# Fitting a helical minibinder to a clostridial phosphotransferase subunit

A helical surface that mixes hydrocarbon with charge poses a double problem: a partner must shield the nonpolar side chains from water without stranding the charged ones. The lichenan-specific phosphotransferase enzyme IIA component from Clostridium presented such a surface to a 92-residue minibinder.

Target sequence: MEETVLNLIMHTGEARMYAAEAISSAKSNDYIKAKKLIQKANEELGYAHNSQSSIIQGEKEKENNEISLLLMHGEDHLMTVMLFIDIAREIVEVYEKFSNI

Starting binder sequence: SKKEKKLLKKFAEEDLEALDKLLDIVEILESLAKSKEQKKIVKRIKKKVKLAVKFLKKLIYGGIEEALEVVEELKELKKEEKEEQKEEAAAQ

Computed backbone of the complex, before any changes:
């Protein structure tokens, strides 16, 4: 349980870092690298979703109130990171479109 | 555990700081947007960033019900974006 939550935190943190690096790469006109970094961010988000699914199954078996609060924070963090990646992807696309004009 | 709760809250605050930096980037893009299409795209991104910031602030300082209301707004914005992209593609 505790290891699964730490994996969730690690993967979401890495996803956010990849998305931030993608924006920095787009600012430097390296759009190929930026798109690869968005891909890596989405892969890490997928791993985070797998960790969240494991937490949900564990909570169903235990029915612990502290685990329920942890699930809510984990789901909110996943949604936040997903939004960050989506916004970063759009920013990368805008940098590329603006550079062609 | 209590330690894990503190880490999750810290990540939410770091996510908020990261989103604030994205808002700064969007403001730069607004100043660079020249065409009507560019301005529309940047305005859409700005609205999405502002809603994400609103969601996190409600999560950190408010209640879960208020944060979930913002999620519904974000879902509607994303649905509208997909429909607009489909209409634009079909018009070409």
């Amino acid at each position: 349980m505790e290891e699964t939550v730490l994996n969730l935190i690690m993967h979401t943190g890495e996803a956010r870092m990849y998305a931030a690096e993608a924006i920095s790469s787009a600012k430097s006109n390296d759009y190929i690298k930026a798109k690869k970094l968005i891909q890596k961010a989405n892969e890490e988000l997928g791993y985070a979703h797998n960790s969240q699914s494991s937490i949900i199954q564990g909570e169903k078996e235990k029915e612990n109130n502290e685990i329920s609060l942890l699930l809510m924070h984990g789901e909110d963090h996943l949604m936040t990171v997903m939004l960050f990646i989506d916004i970063a992807r759009e920013i990368v696309e805008v940098y590329e479109k603006f550079s062609n004009i | 555990s209590k330690k894990e709760k503190k880490l999750l809250k810290k990540f939410a605050e770091e996510d908020l700081e990261a989103l604030d930096k994205l808002l700064d980037i969007v403001e730069i893009l607004e100043s660079l947007a020249k065409s009507k299409e560019q301005k529309k795209i940047v305005k859409r991104i700005k609205k999405k960033v502002k809603l994400a910031v609103k969601f996190l602030k409600k999560l950190i300082y408010g209640g879960i019900e208020e944060a979930l209301e913002v999620v519904e707004e974000l879902k509607e914005l994303k649905k509208e974006e997909k429909e607009e992209q489909k209409e634009e593609a079909a018009a070409q």

All structures and outcomes here were computed from predicted interfaces rather than measured. Each variant was made from, and compared with, the best design so far, called the working design.

## The central face and its margins

Checked computationally, Phe55Asp/Glu81Trp looked like a weaker binder. The binder's Phe55 had rested against target Asp76 and Met79, while its Glu81 sat near the like charges of target Asp86 and Glu90. The variant could not be placed reliably. An aspartate facing Asp76 may have cost more than removing the other acid saved.

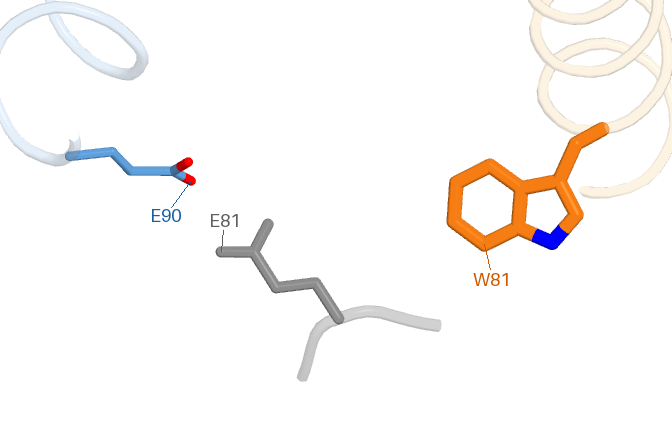
Glu81Trp near target Glu90, overlaid on the earlier pose, with the old side chain gray, the new one orange and the target residue blue. Only one of the repeated predictions is pictured each time, with dashes for its possible hydrogen bonds; the text counts only contacts that most of the models share.

For Ile41Val/Leu74Glu, the predicted change in binding was a decrease. Ile41, on the binder's second helix, had only grazed target Val94 and Lys97, whereas Leu74, on its third, met target Leu83. No dependable complex emerged, but a carboxylate against that leucine was a plausible liability.

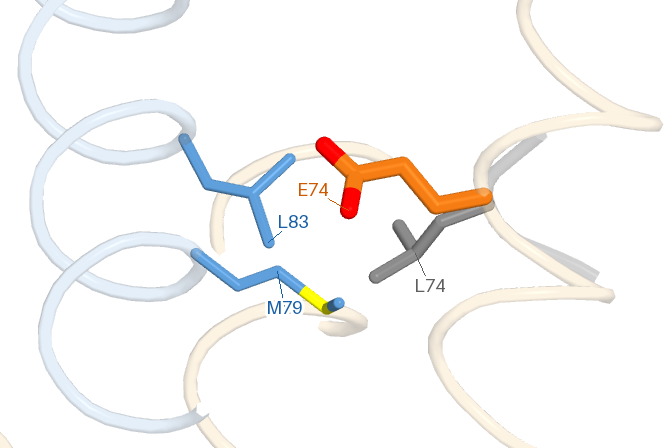
Leu74Glu, overlaid on the earlier pose, with target Met79 and Leu83.

With Lys5Glu/Asp15Pro/Leu29Ser, all in the first helix, expected affinity went down. Binder Lys5 had no regular partner, but Asp15 had formed a salt bridge to target Arg16, hydrogen-bonded to His77 and touched Thr80. Binder Leu29 had covered target Val94 and Tyr95. The new arrangement was uncertain; proline could have disrupted the helix, and serine offered little nonpolar surface. The starting sequence remained the working design.

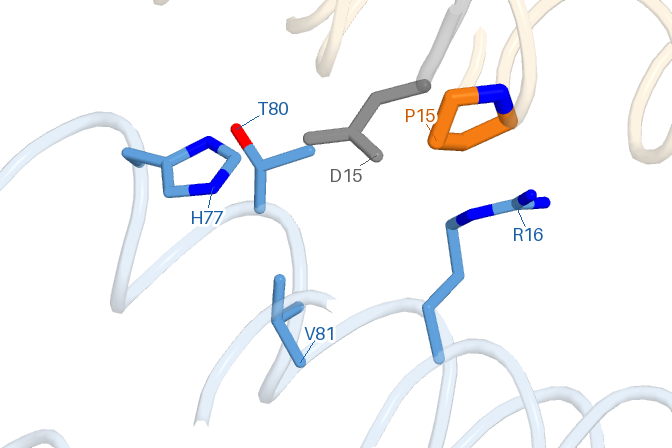
Asp15Pro with target Arg16, His77, Thr80 and Val81.

## The target's last helix and tail

In the model, Glu37Leu/Gln38Glu appeared to be a large upgrade in binding, and both substitutions were kept. On the binder's second helix, position 37 had no lasting contact in either form, and position 38 stayed against target Phe98. Elsewhere, binder Val26 and Ala52 gained target Ile91 and Leu83, respectively, and binder Glu81 left target Asp86 and paired with Arg89. Third-helix contacts with target Met72 and Met79 disappeared. This suggested a resettling of the binder, which the local contacts did not explain.

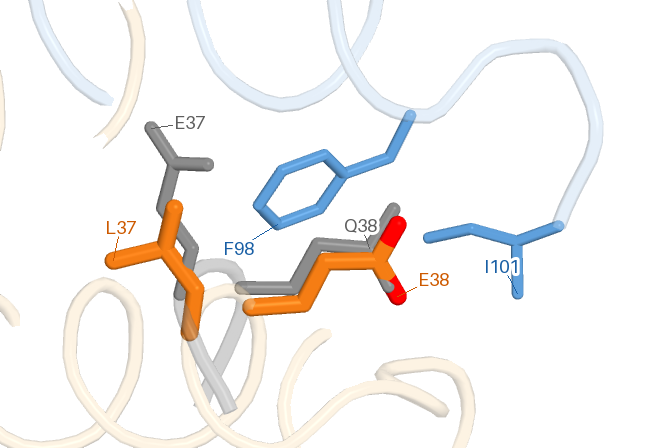
Glu37Leu/Gln38Glu with target Phe98 and Ile101.

The computed effect of Leu19Trp/Leu22Ile was a large decrease in binding. Binder Leu19 had scarcely reached the target, whereas tryptophan lay against its Leu83, Phe84 and Ile87. Binder position 22 kept target Phe84 but lost Ile87, and binder Glu14 lost its salt bridge to target Arg16. The bulky ring may have gained contact at its neighbours' expense, or isoleucine may have fitted poorly.

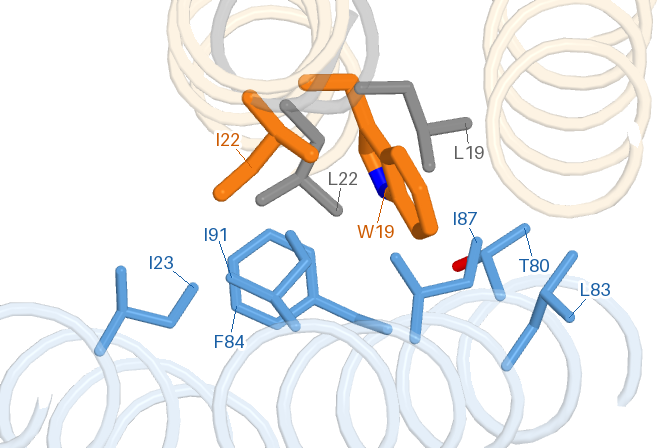
Leu19Trp/Leu22Ile with target Leu83, Phe84, Ile87 and nearby residues.

## Along the binder's first helix

With Phe11Glu/Leu32Lys/Lys58His, predicted affinity rose, and all three entered the working design. Binder Phe11 had touched target Ile9 and His77; glutamate kept Ile9 and added a salt bridge to target Arg16. Binder Lys32 preserved the leucine's contact with target Ile101 and added a backbone hydrogen bond with Asn100, while binder position 58 stayed off the interface. Both contacting replacements have hydrocarbon stems and charged tips, a combination that probably suited these margins.

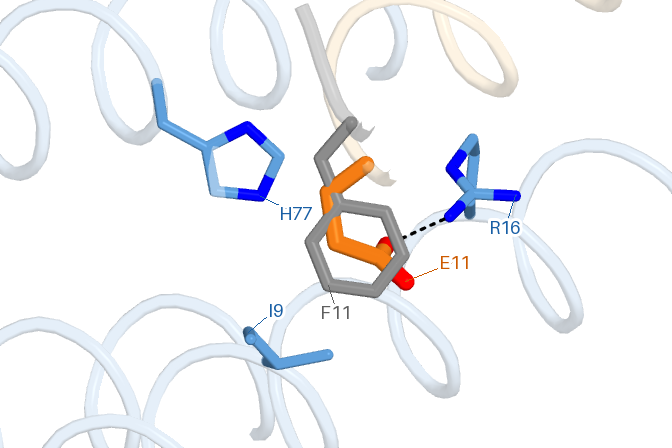
Phe11Glu with target Ile9, Arg16 and His77.

Assessed computationally, Lys32Arg/Ile45Ala looked like a much poorer binder and had no trustworthy placement. Binder Lys32 had engaged target Asn100 and Ile101, and binder Ile45 had leaned on target Glu90. Since arginine preserved the charge, lost bulk at 45 seemed the likelier cause, although it was not isolated.

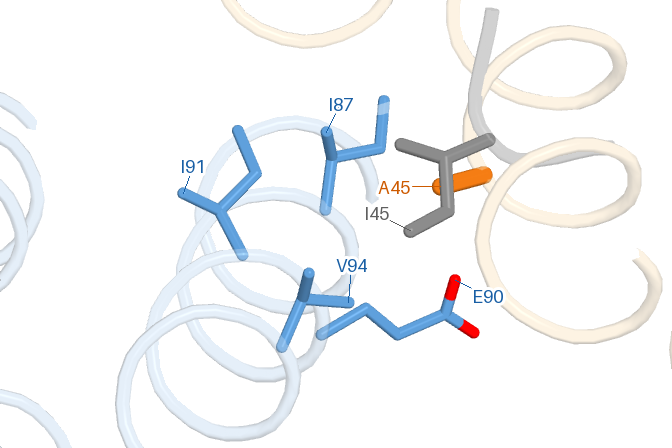
Ile45Ala with target Ile87, Glu90, Ile91 and Val94.

For Lys3Arg/Leu29Val, modelled binding was essentially unchanged, and the working design stood. Arginine retained the lysine's salt bridge to target Glu2. Valine kept target Tyr95 and Ile101 but no longer reached Ile91 or Val94, suggesting some tolerance for a smaller aliphatic group at binder position 29.

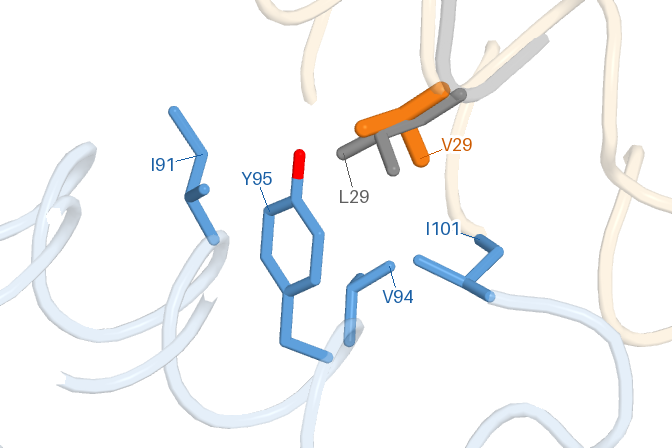
Leu29Val with target Ile91, Val94, Tyr95 and Ile101.

With Leu29Trp/Leu56His, expected affinity fell sharply. Binder Leu29 had nestled among target Ile91, Val94, Tyr95 and Ile101, and Leu56, on the second helix, had touched target Thr80. Without a reliable structure, crowding by the indole and poor accommodation of the polar histidine remained conjectures.

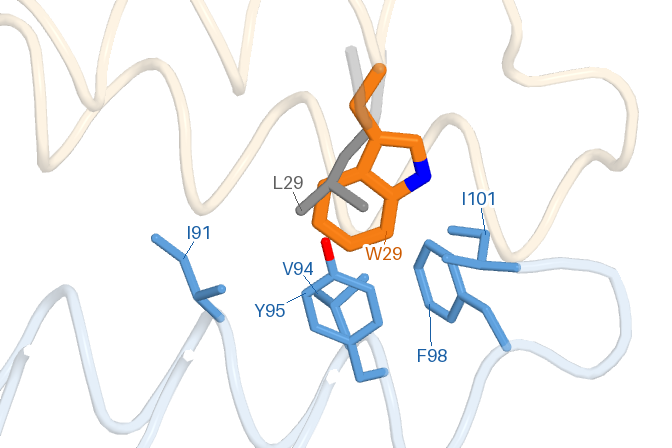
Leu29Trp, overlaid on the earlier pose, with target Ile91, Val94, Tyr95, Phe98 and Ile101.

In the model, Leu7Val/Glu11Gln bound about as well as the working design and was not adopted. Binder position 7 exchanged glancing contacts with target Leu6 and Ile9 for contact with Met1. Glutamine lost the salt bridge to target Arg16 and only brushed Ile9 and His77. That bridge seemed dispensable, perhaps because binder Glu14 and Asp15 also engaged the arginine.

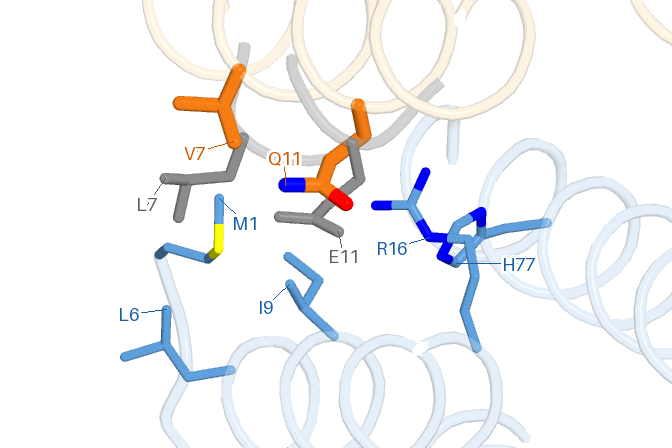
Leu7Val/Glu11Gln with target Met1, Leu6, Ile9, Arg16 and His77.

## The second helix and the hydrophobic centre

The predicted effect of Leu22Lys/Ala52His was a large loss of binding. Binder Leu22 had covered target Phe84 and Ile87, and the methyl group of binder Ala52 had met target Leu83. No clear binding geometry resulted, but a charge and a larger polar ring were probably ill suited to this hydrocarbon patch.

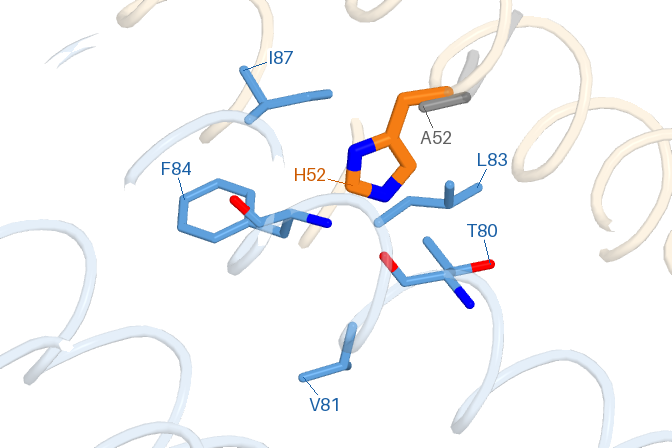
Ala52His, overlaid on the earlier pose, with target Thr80, Leu83, Phe84 and Ile87.

With Glu38Lys/Arg44Gln, computed affinity dropped steeply. Binder Lys38 still touched target Phe98 and also reached Ile101, but glutamine gave up the salt bridge from binder Arg44 to target Glu90. Binder Ile25 and Leu29 also lost target Ile91 and Ile101, respectively. Either the broken ion pair or the charge reversal could have been responsible.

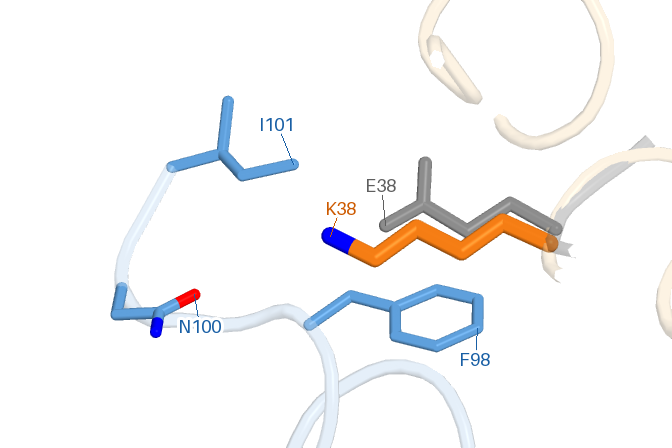
Glu38Lys with target Phe98, Asn100 and Ile101.

## Around target Arg16

Checked computationally, Glu14Asp/Asp15Ala made little difference to binding, and the working design was retained. Both binder acids had formed salt bridges with target Arg16. The shorter Asp14 hardly reached it, and Ala15 merely rested against it, without the hydrogen bond to target His77. Binder Glu11, which gained a hydrogen bond to target Thr12, may have compensated.

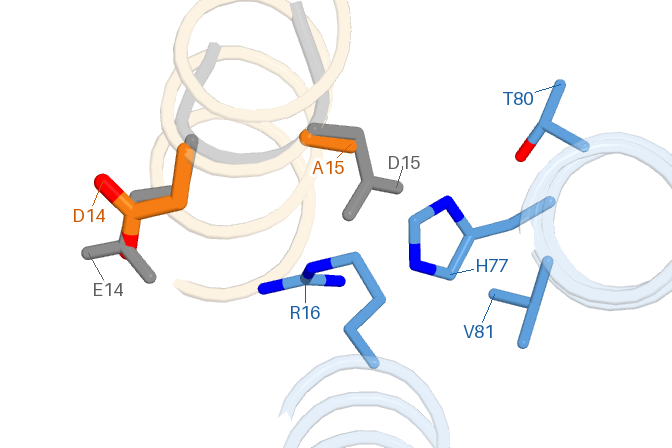
Glu14Asp/Asp15Ala with target Arg16, His77, Thr80 and Val81.

For Leu7Ile/Asp15Phe/Ala18Leu, the modelled change in binding was a large decrease. Binder Ile7 settled against target Ile9. Phenylalanine replaced the aspartate's polar bonds with packing against target Arg16, Thr80, Val81 and Phe84, while binder position 18 kept Phe84 and added Arg16. Since alanine had been tolerated at 15, bulk around the charged arginine was a better explanation than loss of the acid alone.

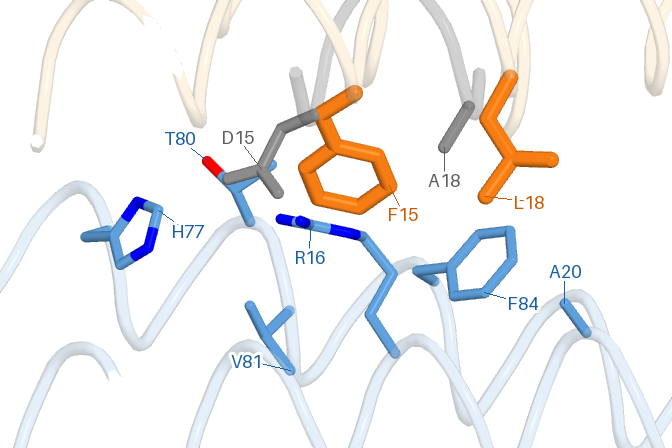
Asp15Phe/Ala18Leu with target Arg16, Thr80, Val81, Phe84 and their neighbours.

## The two ends of the interface

With Glu4Lys/Ile45Ala/Phe55Leu, predicted affinity was far lower. Binder position 4 lost its hydrogen bond to the backbone of target Glu2 and paired with Glu59, but also approached the like charge of target Lys62. Binder Ala45 scarcely reached target Glu90, and binder Leu55 kept target Met79 but lost Asp76. The new salt bridge apparently could not offset the other changes.

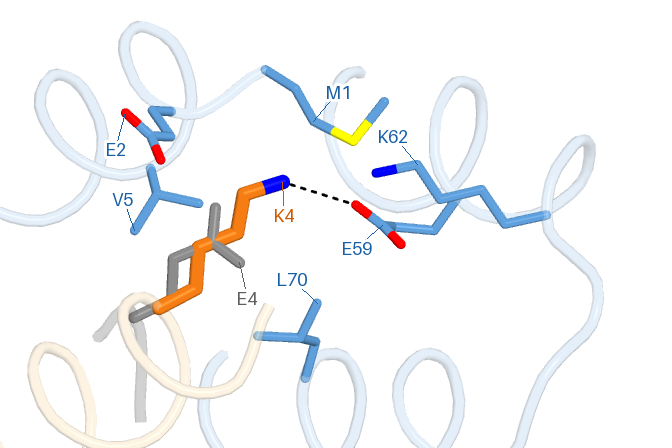
Glu4Lys with target Glu2, Val5, Glu59, Lys62 and nearby residues.

In the model, Glu38Lys/Phe55Ile looked like a major downgrade in binding. The direct contacts explained little: lysine still met target Phe98, and isoleucine still met target Asp76 and Met79. However, binder Leu29 lost target Ile101 and binder Lys34 lost target Asn100, as in the earlier Glu38Lys variant, hinting that the reversal disturbed the hold on the target's tail.

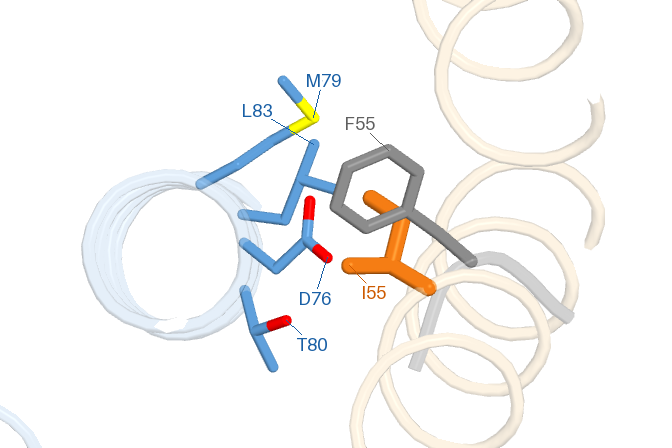
Phe55Ile with target Asp76, Met79, Thr80 and Leu83.

For Leu8Ile/Ala12Asn, the predicted change in binding was an increase, and both substitutions were kept. Binder position 8 retained target His73 while releasing Val5 and Ile9. Binder position 12, previously without a partner, now brushed His73, and binder Glu11 gained a hydrogen bond to that histidine. A better polar setting for His73 may have outweighed the contacts lost near the target's amino terminus.

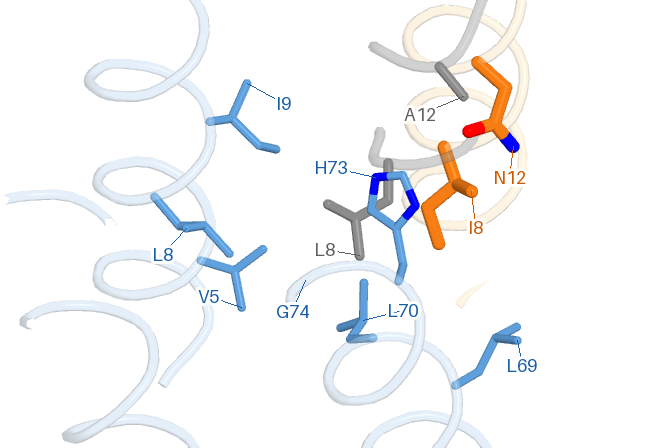
Leu8Ile/Ala12Asn with target Val5, Ile9, Leu70, His73 and their neighbours.

## The interface as a whole

The best design combined Leu8Ile/Phe11Glu/Ala12Asn/Leu32Lys/Glu37Leu/Gln38Glu/Lys58His. Its interface was confidently modelled, and it was predicted to bind far better than the start.

Final binder sequence: SKKEKKLIKKENEEDLEALDKLLDIVEILESKAKSKLEKKIVKRIKKKVKLAVKFLKHLIYGGIEEALEVVEELKELKKEEKEEQKEEAAAQ

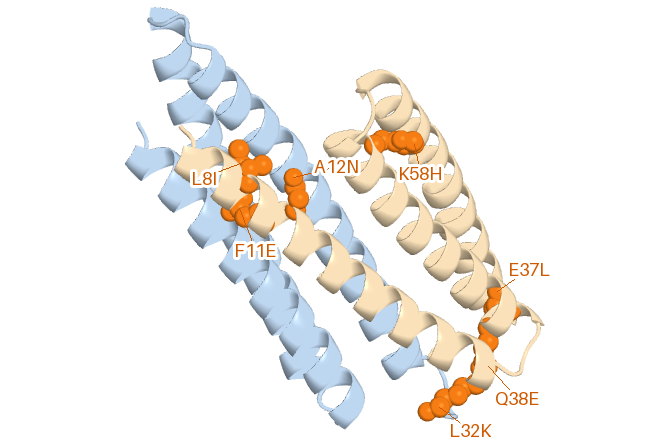
The final complex, with the target pale blue, the binder pale orange and side chains that differ from the start as orange spheres.

The predictions favored a nonpolar centre built from modestly sized side chains. Binder Ala18, Leu22, Val49, Ala52 and Leu74 covered target Leu83, Phe84 and Ile87, while binder Ile25, Val26 and Leu29 continued across target Ile91, Val94 and Tyr95. Valine was tolerated at 29. Every variant that replaced binder Leu22, Ile45 or Phe55 fared worse, although each carried other substitutions.

Around that centre, the predictions favored polar partners: acidic side chains among binder positions 11, 14 and 15 near target Arg16, none individually indispensable, and binder Arg44 and Lys48 facing the acidic patch of target Asp86 and Glu90. At the ends, they favored binder Ile8, Glu11 and Asn12 around target His73, and binder Lys32 and the Leu37/Glu38 pair by the target's tail. The features to avoid, inferred from combined substitutions, were proline within the first helix, lysine at binder position 38, charges against the hydrophobic centre, and large rings in place of smaller interface residues, even where those rings added contacts.